Side-chain edits to a minibinder against ribosomal protein uL29

The target is the large ribosomal subunit protein uL29 from Caldisphaera.

Target sequence: MRHRKKRWKKVGKYKVKTAELRKMQREELEKTLKDTLSELSVLRHKSFTGSLDNPARIRQLRKNVARILTILNESKSR

Starting binder sequence: SKSKEEYIADTKAILEKAMPKWPKETVDKFAQLAGLAVHIVMEKKEEEAAKGEGEHVSVADEIIILIDILADQELPDRRPEIMKGVYEELAKQ

All structures, and all gains or losses in binding, are computed rather than measured.

Round 1 applies I65Q and I69E to the starting design, the first baseline. In the binder's third helix, I65 rests against target R44, and I69 against target R62 and V65. The pair is expected to reduce affinity sharply. No reliable bound arrangement emerges, perhaps because polar groups are costly to bury where hydrocarbon once sat.

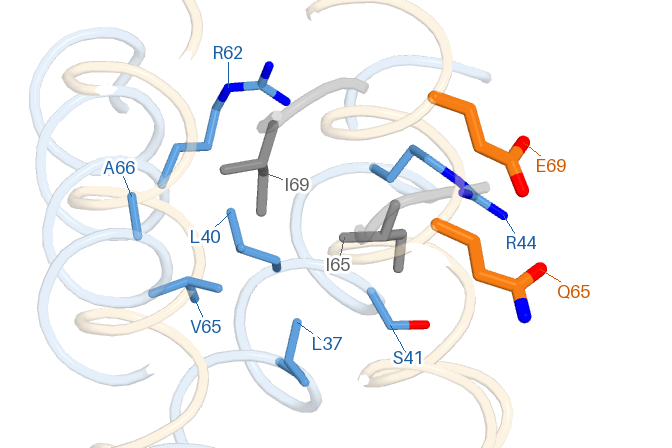
I65Q and I69E overlaid on the baseline pose near target R44, R62 and V65, with old side chains gray, new ones orange and target residues blue. These views use one predicted model apiece and draw its polar contacts as dashes; only those that persist from model to model count as bonds in the text.

Round 2 makes K45Q in the second helix, where the lysine lies against the target's similarly charged K34. This edit is expected to enhance affinity and enters the baseline. The glutamine only grazes K34, so relief of charge repulsion is the likely benefit.

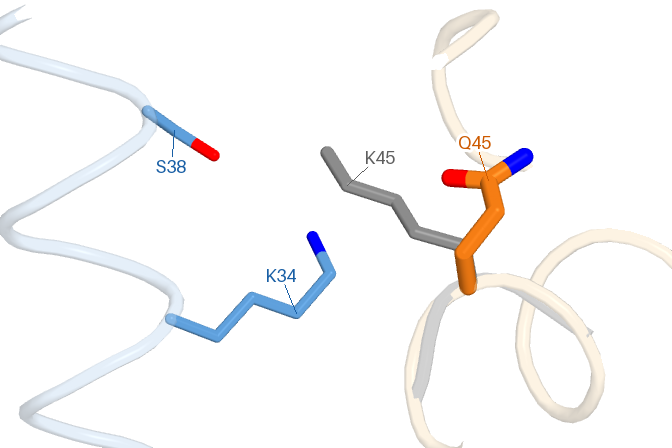
K45Q beside target K34 and S38.

Round 3 combines Q45G with third-helix Q73I, replacing glutamines that brush target K34 and A66, respectively. A large loss of affinity is predicted. G45 has no lasting partner, while I73 meets target K63. Glycine may destabilize the helix, although this round cannot separate the edits.

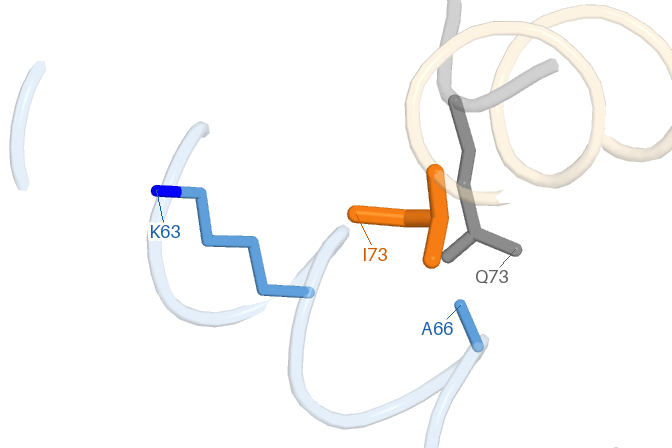
Q73I with target K63 and A66.

Round 4 introduces I40D and D68Y. Second-helix I40 sits against target E30 and L33, while third-helix D68 holds target R62 through a salt bridge and a backbone hydrogen bond. Affinity is expected to fall steeply. The binder cannot be placed with confidence, plausibly because an acid now faces E30 and another has been withdrawn from R62.

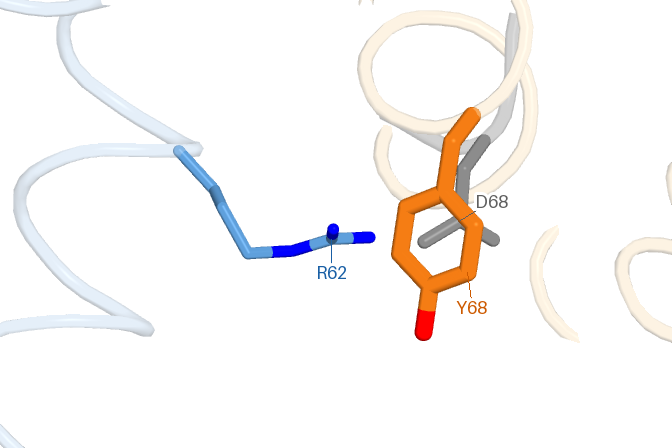
D68Y overlaid on the baseline pose beside target R62.

Round 5 pairs K44D with D68Q. Second-helix K44 forms a salt bridge to target E27 and lies along E30 and K34, while binder D68 pairs with target R62. The edits are expected to reduce affinity greatly. D44 only skims target S38, and Q68 target R62. The binder shifts, gaining some packing but losing links to target N73, L69 and K34. Removing two favorable charge pairs probably contributes.

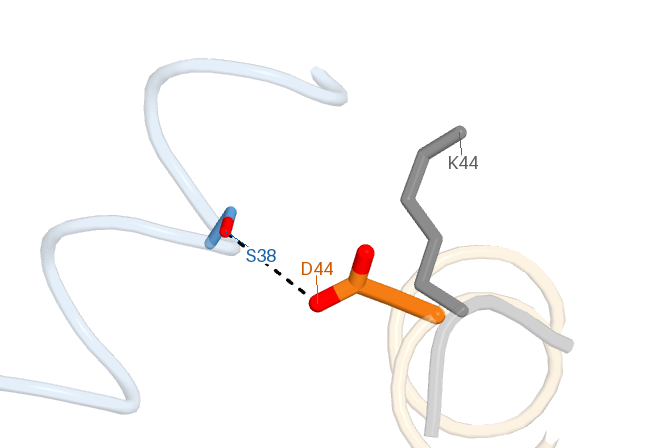
K44D near target S38, with the old binder overlaid on the new pose.

Round 6 tries A37Q and D68T, changing a second-helix alanine that nestles against target L69 and the aspartate paired with target R62. Predicted affinity drops heavily. No dependable complex results; glutamine may crowd a nonpolar site, and threonine cannot supply the salt bridge.

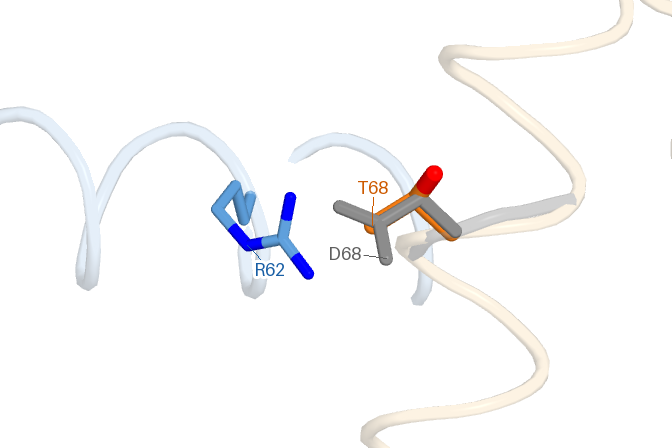
D68T overlaid on the baseline pose near target R62.

Round 7 makes K44R and Q45K, where K44 bridges to target E27 and Q45 lightly touches target K34. The combination is expected to reduce affinity. The new arginine leans on K34 without the bridge, and K45 finds no stable contact. The lost pairing or the restored positive charge near K34 could be responsible.

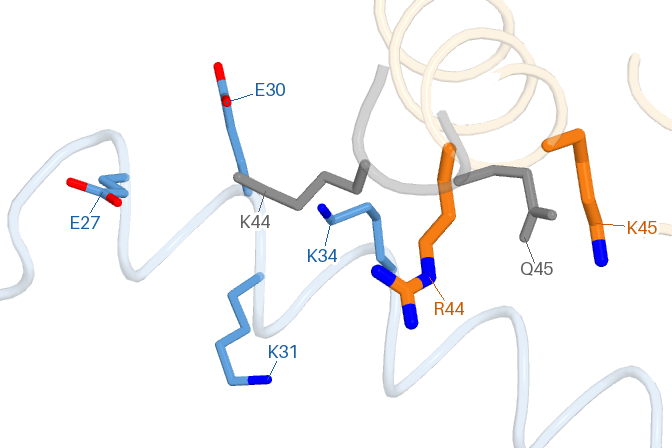
K44R and Q45K among target E27, E30, K31 and K34.

Round 8 joins E55H, at a loop residue with no regular target partner, to Q73I, whose glutamine grazes target A66. Affinity is expected to hold about level, and the baseline stands. H55 remains unengaged and I73 only brushes target R62 and A66. This tolerance suggests that glycine was the main liability in round 3.

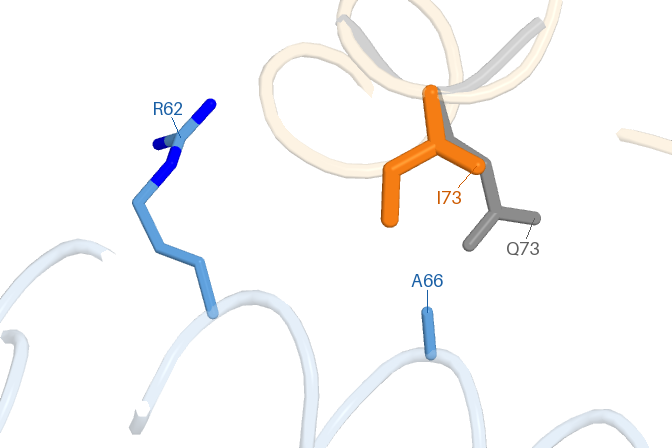
Q73I beside target R62 and A66.

Round 9 tests K4Y and I69V. First-helix K4 just reaches target K76, and I69 lies on target R62 and V65. Little change in affinity is predicted, and neither edit is kept. Y4 stays peripheral, while V69 retains both partners and adds target A66, suggesting that a smaller nonpolar residue suffices.

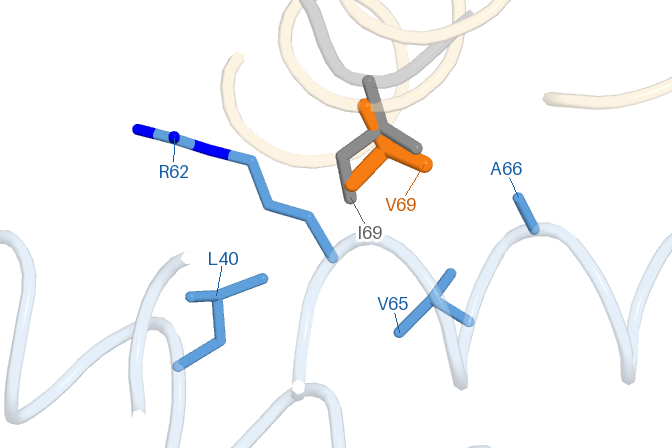
I69V with target L40, R62, V65 and A66.

Round 10 shortens two third-helix side chains through L66V and I69A. The leucine contacts target L37, and the isoleucine target R62 and V65. Together the edits are expected to enhance affinity, and both are carried forward. Those contacts persist, and binder L36, I65 and L70 gain packing against target L69, L40 and A66, respectively. Smaller residues may let the helices settle closer, outweighing the loss of a hydrogen bond and a salt bridge to R62.

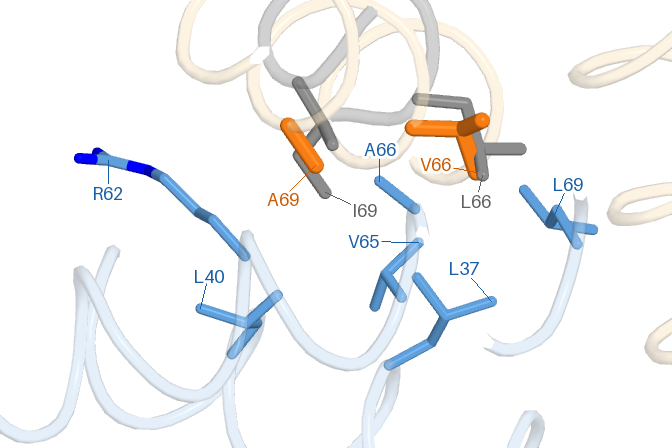
L66V and I69A near target L37, R62 and V65.

Round 11 makes Y87F in the fourth helix, where the tyrosine grazes target R44. The edit is expected to preserve affinity and is not adopted. Phenylalanine has no persistent target contact, so the hydroxyl seems to contribute little in this baseline.

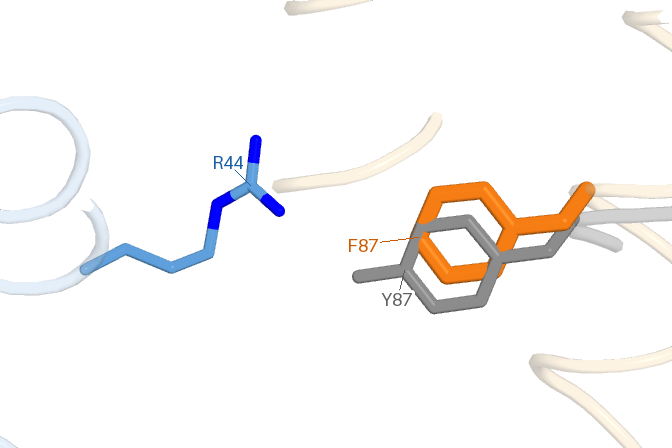
Y87F near target R44.

Round 12 combines K4L with third-helix E62T, at residues that lightly touch target S77 and L37, respectively. Enhanced affinity is expected, and the pair joins the baseline. L4 skims target K76, and T62 still only grazes L37. Elsewhere, binder Q45 and E55 engage target K34, while binder V66 and Q73 lose some packing. These mixed changes do not clearly explain the gain.

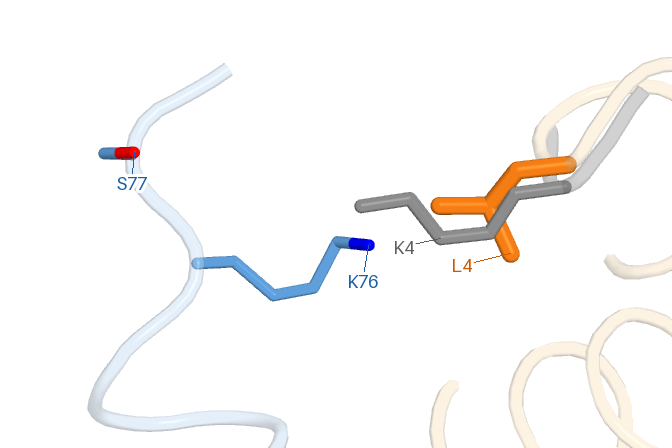
K4L beside target K76 and S77.

Round 13 applies A37Y alone to the alanine facing target L69. It is expected to reduce affinity. The tyrosine reaches target L33, L37, V65 and L69 and hydrogen bonds to the target backbone, but binder K44 loses its salt bridge to target E30, and binder D61 its hydrogen bond to target H45. The ring apparently gains local contacts at the expense of the wider fit.

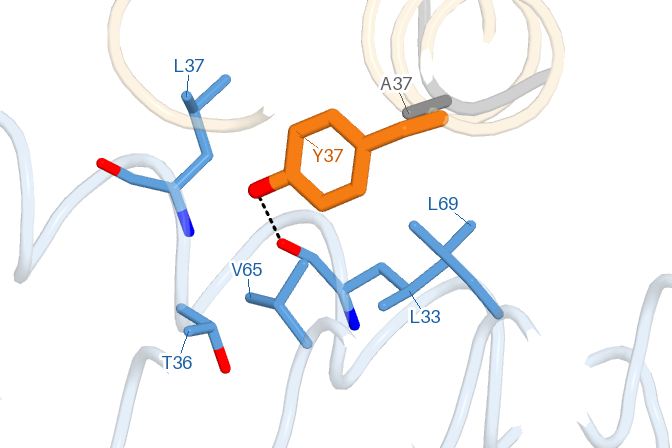
A37Y among target L33, L37, V65 and L69.

Round 14 introduces A37M and I40W, where A37 meets target L69 and I40 meets target E30 and L33. A large reduction in affinity is predicted. M37 contacts target L33 and L69, and W40 target E30 and L72. However, binder Q32 loses its hydrogen bond to target N73, and binder L36 leaves target L69 and L72, as though the added bulk props the helix away.

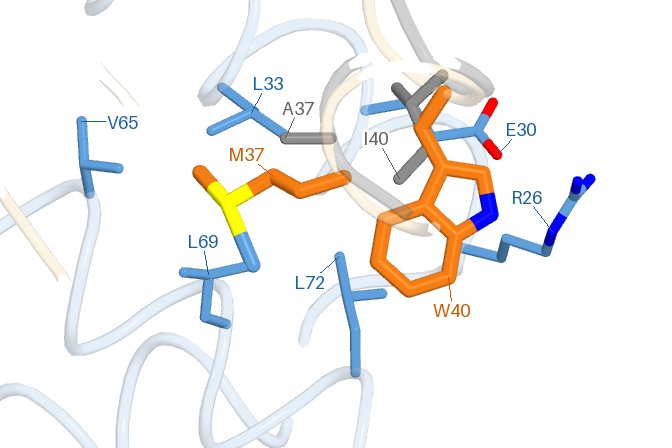
A37M and I40W with target E30, L33, L69 and L72.

Round 15 makes L4G and E55H. L4 brushes target K76, and E55 has a backbone hydrogen bond with target K34. Expected affinity is essentially unchanged, so the baseline stays. G4 disengages, while H55 keeps the bond and adds target S38 and V42, contacts that may be too peripheral to matter.

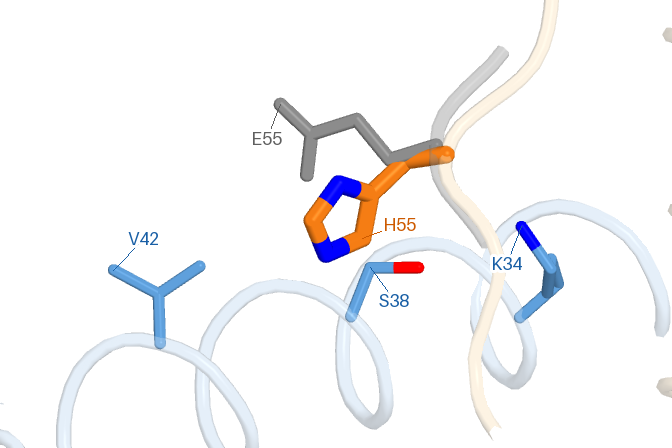
E55H with target K34, S38 and V42.

Round 16 pairs second-helix V41I with E55F, both at residues touching target K34. The pair is expected to leave affinity much the same and is set aside. I41 extends to target L37, while F55 trades the backbone bond for packing on K34, so small gains and losses may cancel.

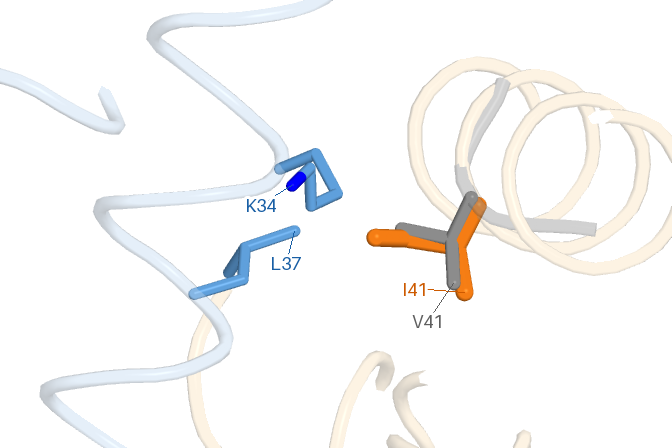
V41I beside target K34 and L37.

Round 17 tries V57I and Y87K. Loop residue V57 rests on target S38, and Y87 now hydrogen bonds to target R44. Predicted affinity stays similar, and neither edit is retained. I57 adds target K34 and L37, possibly offsetting the contact that K87 gives up.

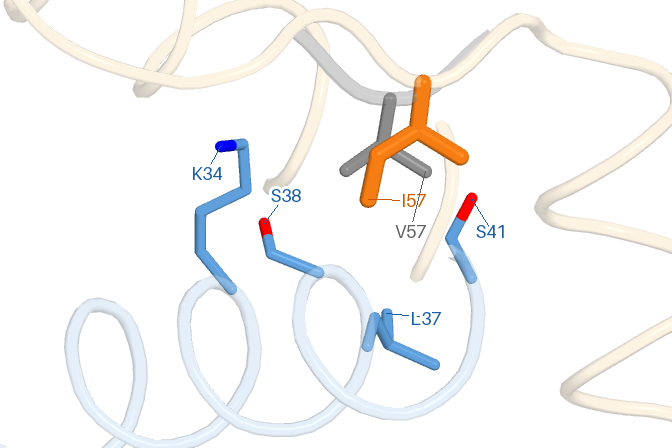
V57I among target K34, L37, S38 and S41.

Round 18 tests K44R alone, replacing a lysine that bridges to target E30 and lies against target K34. Affinity is expected to be maintained, and the baseline is unchanged. The arginine rests on target K31 and K34 without a salt bridge. This hints that Q45K drove the loss in round 7, although the baselines differ.

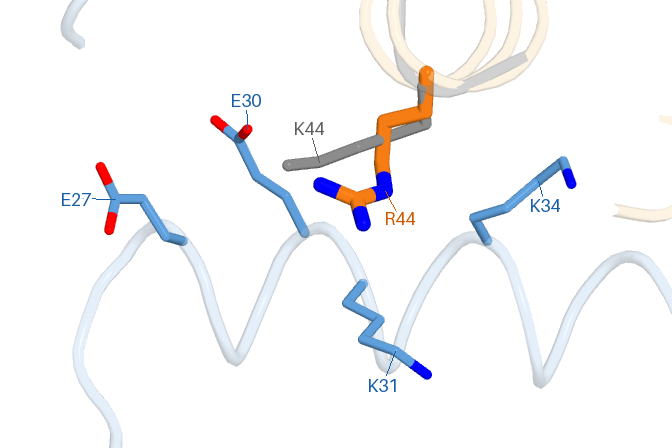
K44R with target E27, E30, K31 and K34.

The best design comes from round 12 and carries K4L, K45Q, E62T, L66V and I69A. Together these edits are expected to enhance affinity greatly over the start, and the interface is modelled with confidence.

Final binder sequence: SKSLEEYIADTKAILEKAMPKWPKETVDKFAQLAGLAVHIVMEKQEEEAAKGEGEHVSVADTIIIVIDALADQELPDRRPEIMKGVYEELAKQ

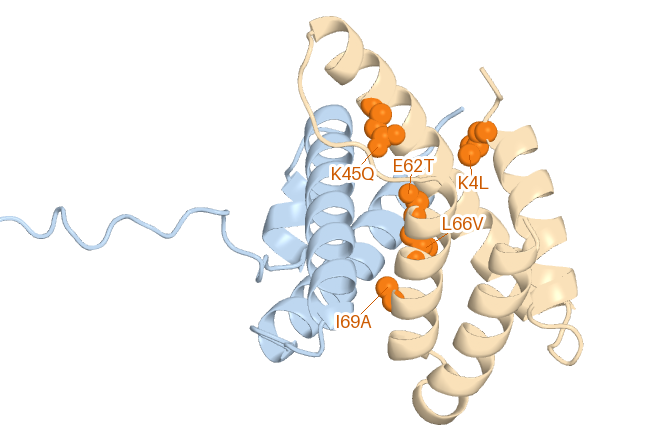
The final complex, with the target pale blue, the binder pale orange and side chains that differ from the start as orange spheres.

The predictions favor a close nonpolar fit along the binder's second and third helices. Binder L33, L36, A37 and I40 cover target L33, L69 and L72, while binder I65 spans target L37 and L40. Alanine is preferred at binder position 37, and compact residues at 66 and 69 do well together. Around this core, binder Q32 bonds to target N73, D61 to target S41, R44 and H45, and D68 and D72 to target R62. Every variant lacking D68 fares much worse, though each carries a second edit.

Near target K34, the predictions favor lysine or arginine at binder position 44 and neutral glutamine at 45, with binder E48 supplying a salt bridge. Binder positions 4, 55 and 87 appear tolerant. The changes to avoid, mostly judged in pairs, are extra bulk at 37 and 40, polar or acidic residues at 40, 65 and 69, an acid at 44, and lysine or glycine at 45.